User: A loop histidine of MliC, a membrane-bound inhibitor of c-type lysozyme from Phyllobacteriaceae, lies against both helices of this 74-residue minibinder.

The target sequence is MKQIFVAATAGFLLAAASGSASAVTLPDGVCAGAGMQVTVKGGKIVAYSYQGTPYPVRSISASAYEIGTAGALRVKNPKPKSFQGTFAMHGRETPATFKCN

The starting binder is MSRAELRRLEREWKREMAKIWDAFQKLFARLKKAAKARGSARLLRRVQRAQREFLRAFDKIYGAIKRVFEELLA

Structure prediction before any mutation:
Amino acid sequence: MKQIFVAATAGFLLAAASGSASAVTLPDGVCAGAGMQVTVKGGKIVAYSYQGTPYPVRSISASAYEIGTAGALRVKNPKPKSFQGTFAMHGRETPATFKCN
Amino acid sequence: MSRAELRRLEREWKREMAKIWDAFQKLFARLKKAAKARGSARLLRRVQRAQREFLRAFDKIYGAIKRVFEELLA
């Protein structure tokens, strides 16, 4: 069982570089998959909920977000109305296709 | 307790928390199914509320314990 942690990247942190990595630009709007819902503004996730419960979300890299105290969401393959995500929590990873309105 | 023993305890704790989380999500899914089978919107709303309360409480407890381990391992 493997947990995926990506250290915070704001120039305050010691982890790998806060250098220029290609950002994954997601389609703006409301996207949903696997019981999760996200709001994308400016190509980035700004809100997250699971089963109607909001969780704090914070960008930690070009393609990764911290969710609440225990979770992470990695994103890839943006398309006009969808993207792929992998939600990691408690050493489990759940792939999901997010469909956007 | 040694640093290695603390890290082992932390790993064990995370595994147990994952089991608890999984068990409750399975319970909520079954209860939602039952509420829908009865056609009871009120019962469905009660289950959804209980799940939201669990999710919030679980995140808070997990974060609090995580912080304790961070301080012990500092």

How do the two meet?

Model: Every structure and binding effect here is inferred by computation, not measured. The histidine is target H90, and binder A18, F58 and Y62 surround it. On helix 1, W21 rests against target Y50 and M89, and D22 forms a salt bridge with target R92. On helix 2, L55 meets target Y50 and T53, while D59 hydrogen bonds to T69 in a target loop. Each step is compared with the parent, the best design so far.

User: What do Q48K, R56Q and D59E do on helix 2?

Model: Predicted affinity rises, and this becomes the parent. Position 48 has no stable target contact before or after, and 56 only grazes target T53. The longer E59 keeps the aspartate's packing on target Y55, G68 and T69 and its side-chain hydrogen bonds, but its own backbone no longer bonds to T69. These contacts do not explain the gain.

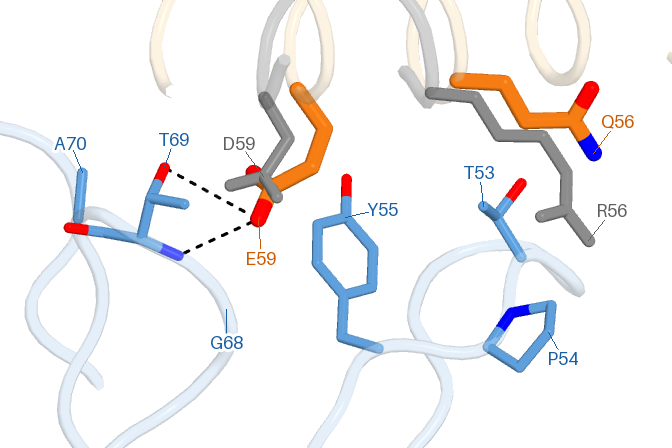
D59E and R56Q near target T53, Y55 and T69, with old side chains gray, new ones orange and target residues blue. The close-ups each come from a single predicted structure, whose polar contacts are dashed; the description keeps to bonds found in a majority of the models.

User: What about L55Y with E59N?

Model: Predicted affinity falls sharply. The variant has no reliable pose, so only the parent's contacts offer clues. Tyrosine may crowd the leucine's place against target Y50 and T53, and asparagine may be a poorer partner for target T69.

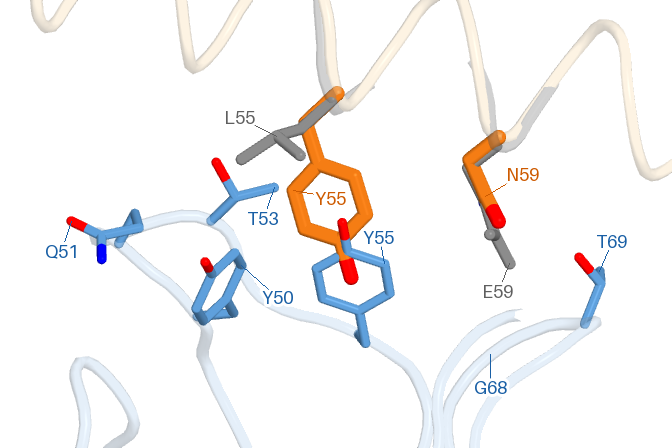
L55Y and E59N overlaid on the parent's pose, beside target Y50, T53 and T69.

User: And L55N alone?

Model: Predicted affinity falls. The new contacts are uncertain, but a polar amide probably cannot replace leucine's nonpolar packing against the ring of target Y50 and the neighboring T53.

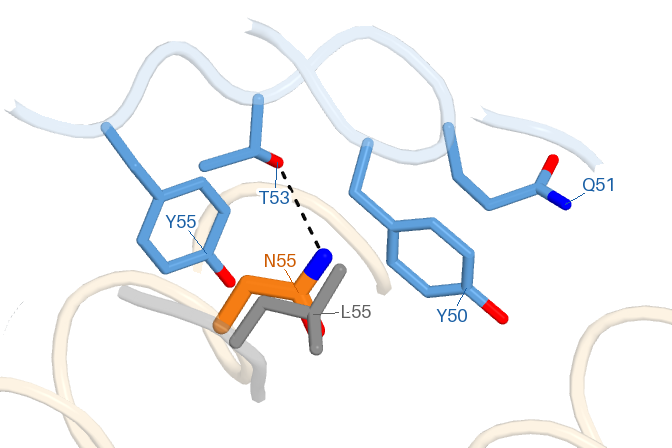
L55N beside target Y50 and T53.

User: How does E59A fare?

Model: There is a large fall in predicted affinity. The binder's placement becomes uncertain, and alanine's side chain cannot accept the hydrogen bonds that glutamate makes with target T69. Since this mutation stands alone, it suggests that the acid anchors the binder to that loop.

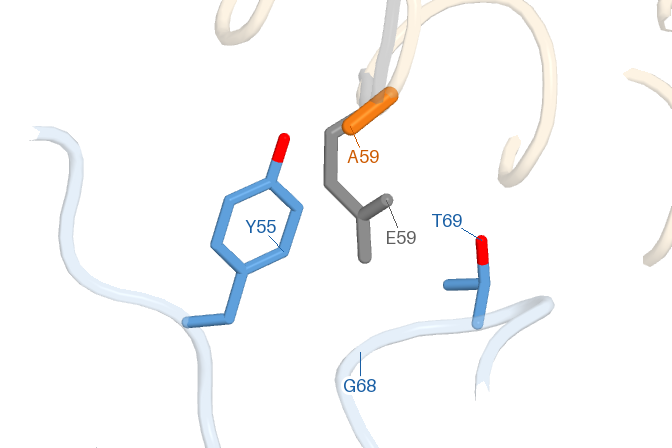
E59A overlaid on the parent's pose, near target Y55, G68 and T69.

User: What happens with F58M and E59L?

Model: Predicted affinity falls steeply, and no dependable pose emerges. Leucine offers bulk but no side-chain hydrogen bonds for target T69, while methionine replaces the ring against target H90. Losing the acid could be enough, so methionine's own effect is unknown.

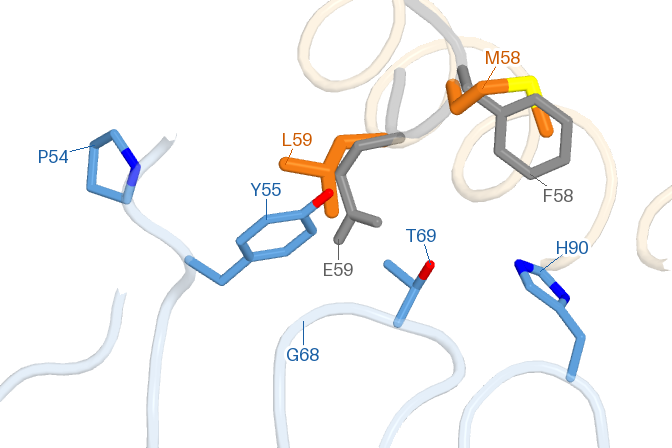
E59L and F58M on the parent's pose, with target T69 and H90.

User: How about D22V on helix 1 with L55E on helix 2?

Model: The pair brings a large fall in expected affinity. Its geometry is unresolved, but valine cannot keep the salt bridge to target R92, and glutamate puts a charge where leucine lies against target Y50. Either could be costly.

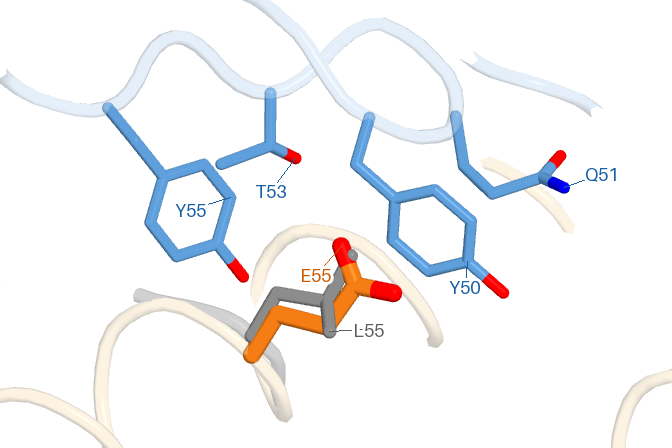
L55E on the parent's pose, near target Y50 and T53.

User: What do R52S and Y62F give?

Model: Predicted affinity holds about level, and the parent stays. Binder R52 only brushes target Q51, G52 and T53, whereas serine hydrogen bonds to T53. F62 sits against target T69, A70 and H90 as tyrosine does, suggesting that the ring matters more than its hydroxyl.

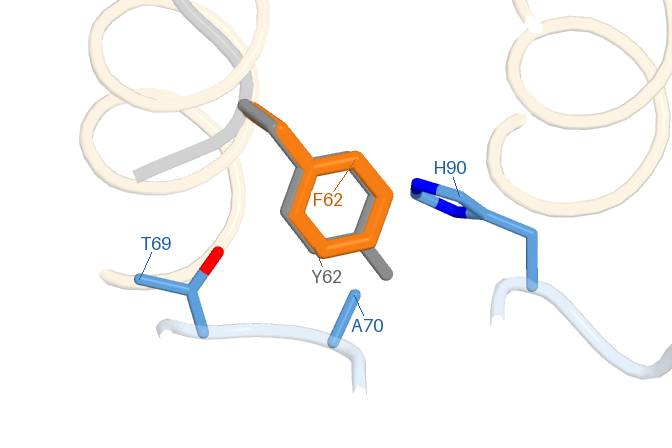
Y62F beside target T69, A70 and H90.

User: And D22N with F58Y?

Model: Modelled affinity falls, leaving the pose in doubt. Asparagine has roughly aspartate's shape but lacks the charge that pairs with target R92. Tyrosine adds a hydroxyl to the ring beside target H90. This step cannot separate their effects.

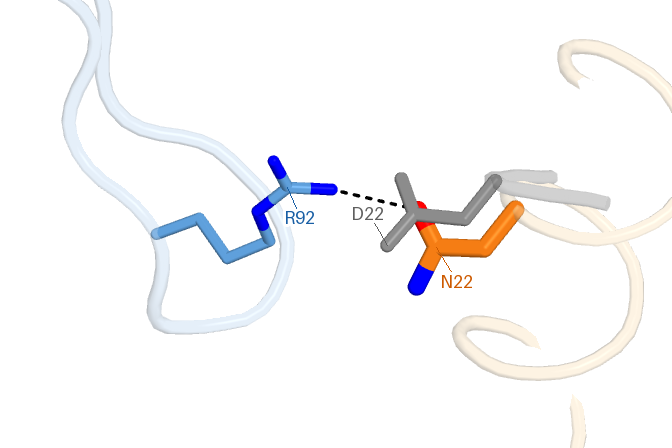
D22N beside target R92.

User: What comes of R52T, L55V and E59T?

Model: Predicted affinity falls a long way. No trustworthy pose results, but valine may be too short for target Y50 and threonine too short for target T69. All three new residues also branch near the backbone, which tends to destabilize a helix.

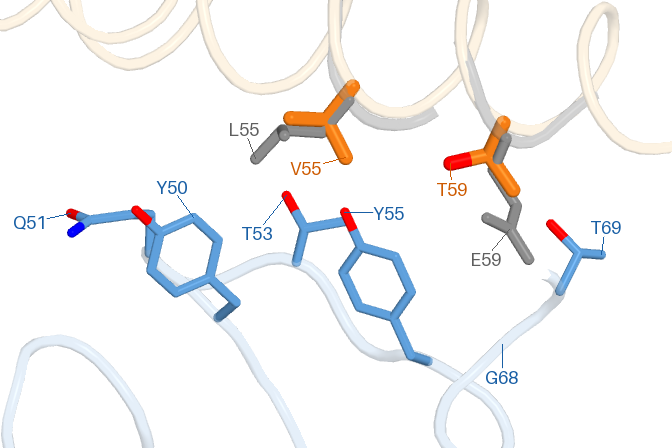
E59T and L55V on the parent's pose, near target Y50, T53 and T69.

User: What about A18Y, W21Y and R52E?

Model: Together they make predicted affinity fall sharply. In the parent, the small A18 lies against target H90, and W21 spans target Y50, M89 and H90. Tyrosine might be too large for the first site and too small for the second, though the pose is unsettled and the charge reversal at 52 could contribute.

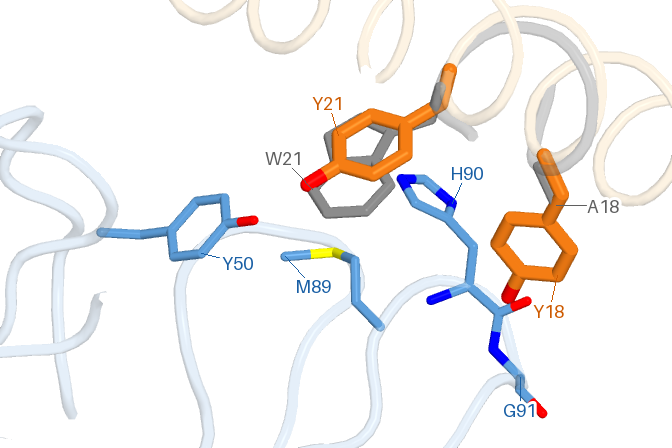
W21Y and A18Y on the parent's pose, with target Y50, M89 and H90.

User: How do R52Q, Y62L and K66R do?

Model: Expected affinity falls, with no clear placement of the binder. Leucine removes the flat ring that covers target T69, A70 and H90, and arginine may not reproduce lysine's hydrogen bond to the backbone of target T69. No single mutation can be blamed.

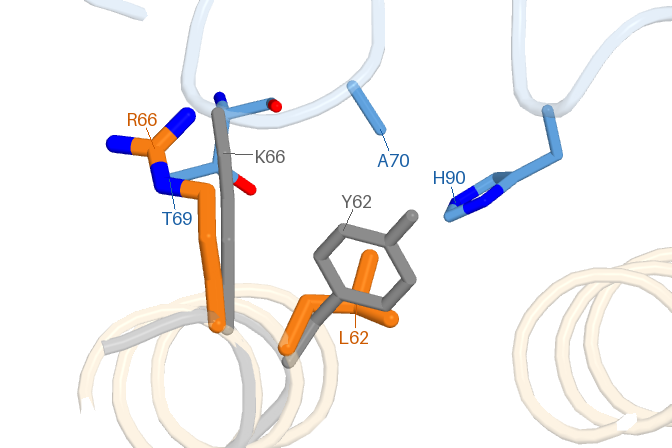
Y62L and K66R on the parent's pose, beside target T69, A70 and H90.

User: And binder Q51Y with E59T and Y62Q?

Model: The fall in predicted affinity is large. The mutations replace the glutamine touching the target's own Q51, the acid bonded to target T69 and the ring against target A70 and H90. The new contacts are unknown, but the result fits the earlier losses of that acid.

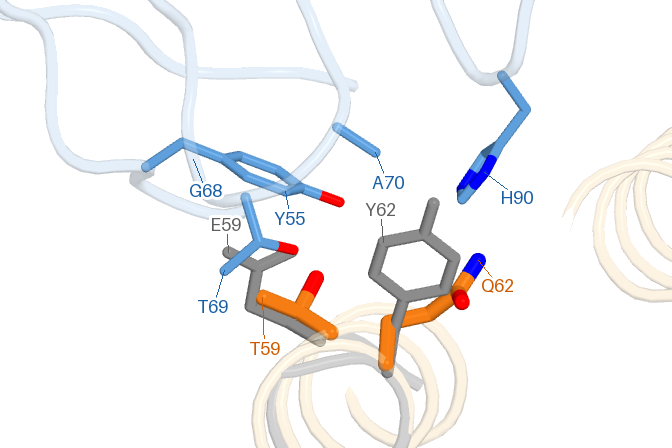
E59T and Y62Q on the parent's pose, near target T69, A70 and H90.

User: What do D22Q and Q51T do in the binder?

Model: Computed affinity falls heavily, and the pose is unreliable. Neutral Q22 cannot form a salt bridge with target R92, and the shorter T51 may miss target Q51. Every replacement of D22 so far accompanies a fall, though always alongside another mutation.

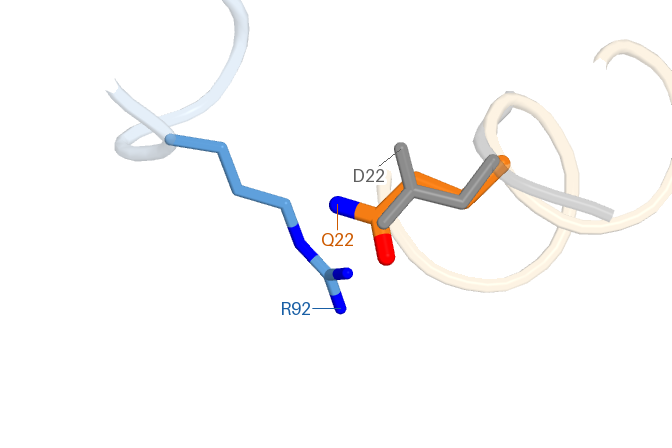
D22Q on the parent's pose, beside target R92.

User: How about K32Q, R52G and L55E?

Model: Predicted affinity falls far below the parent's. Without a settled pose, several causes are plausible: binder K32's hydrogen bond to target Q51 may go, glycine may loosen helix 2, and glutamate again brings charge to the packing site at target Y50.

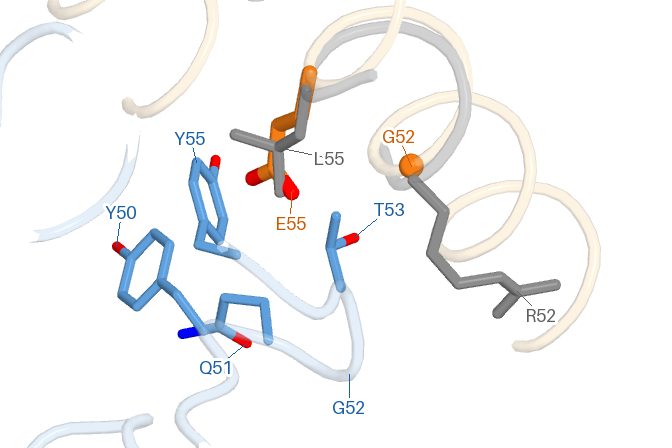
L55E and R52G on the parent's pose, near target Y50, Q51 and T53.

User: What happens with F24M and F58D?

Model: Predicted affinity rises, and both mutations pass into the new parent. Position 24 on helix 1 makes no lasting target contact either way. At 58, a hydrogen bond to target H90 replaces phenylalanine's packing, which suits a histidine ring that can donate to a carboxylate. Binder M17 also gains contact with H90, while E59 loses contact with target Y55. The new bond is a plausible cause, but F58D is not tested alone.

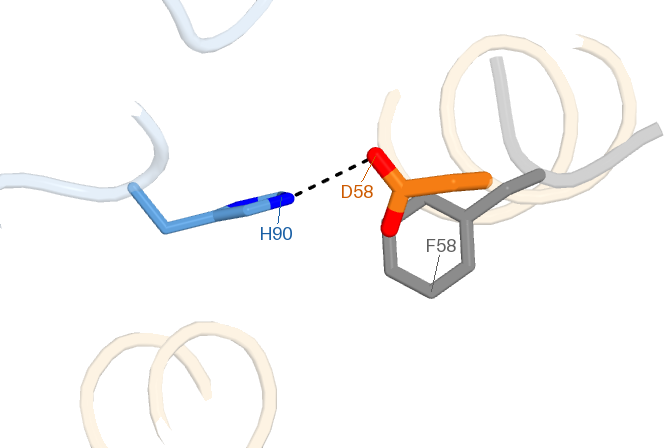
F58D beside target H90.

User: What does R52Y do?

Model: Predicted affinity is essentially unchanged, so the parent keeps arginine. Tyrosine settles against target T53, which arginine only skims, and binder D58 adds packing with target H90. Extra contact need not bring a gain.

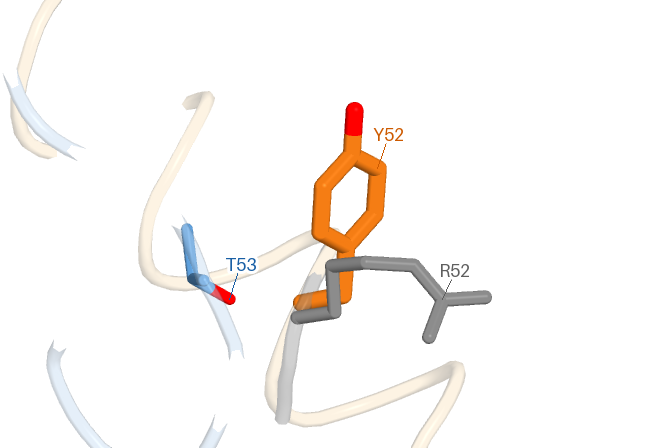
R52Y beside target T53.

User: And E59D?

Model: This gives a rise in predicted affinity and is kept. Aspartate retains the side-chain hydrogen bonds to target T69, and recovers both packing against target Y55 and the bond from its own backbone to T69. Binder G63 gains a backbone hydrogen bond to T69 too, and D58 packs against target H90. The shorter acid probably draws helix 2 closer to the loop. This reverses D59E, hinting that the first step's gain comes from Q48K or R56Q, although the preferred length may depend on the neighboring D58.

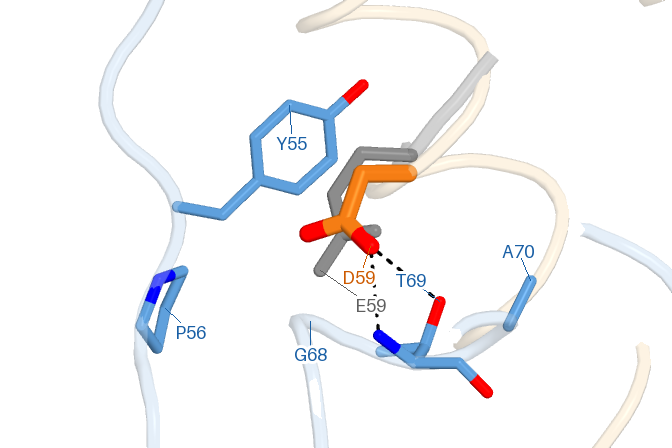
E59D beside target Y55, G68 and T69.

User: Which design is best overall?

Model: It is the one from that step, carrying F24M, Q48K, R56Q and F58D, with the original D59 restored. Its predicted affinity is far above the start's, and its interface is modelled with confidence.

Its sequence is MSRAELRRLEREWKREMAKIWDAMQKLFARLKKAAKARGSARLLRRVKRAQREFLQADDKIYGAIKRVFEELLA

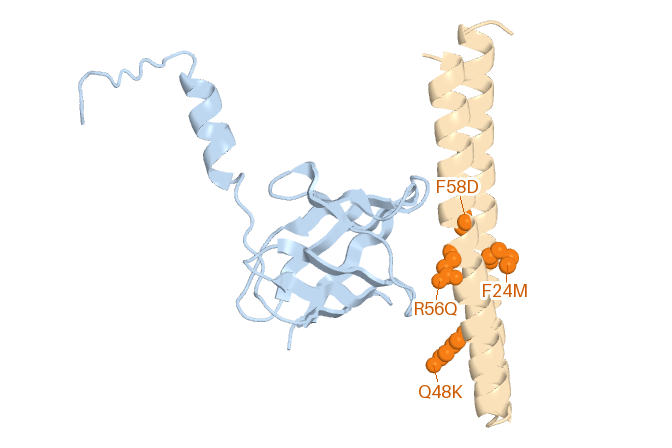
The final complex, with the target pale blue, the binder pale orange and side chains that differ from the start as orange spheres.

User: What does this target want from a binder?

Model: The predictions most clearly favor an acid at binder position 59 to hydrogen bond with target T69, preferably aspartate in the final setting, and leucine at 55 against target Y50 and T53. Single mutations support both.

With less certainty, because the mutations come in groups, they favor aspartate at 58 bonded to target H90, an aromatic ring at 62, a small residue at 18, tryptophan at 21 across target Y50, M89 and H90, and an acid at 22. The last deserves caution, since its salt bridge to target R92 is not among the final contacts. Binder K32 and Q51 meet target Q51, but their separate value is untested, and position 52 accepts serine or tyrosine with little change.

The predictions argue against removing the acid at 59 or putting a polar or charged residue at 55, and more tentatively against crowding position 18 or losing the ring at 62.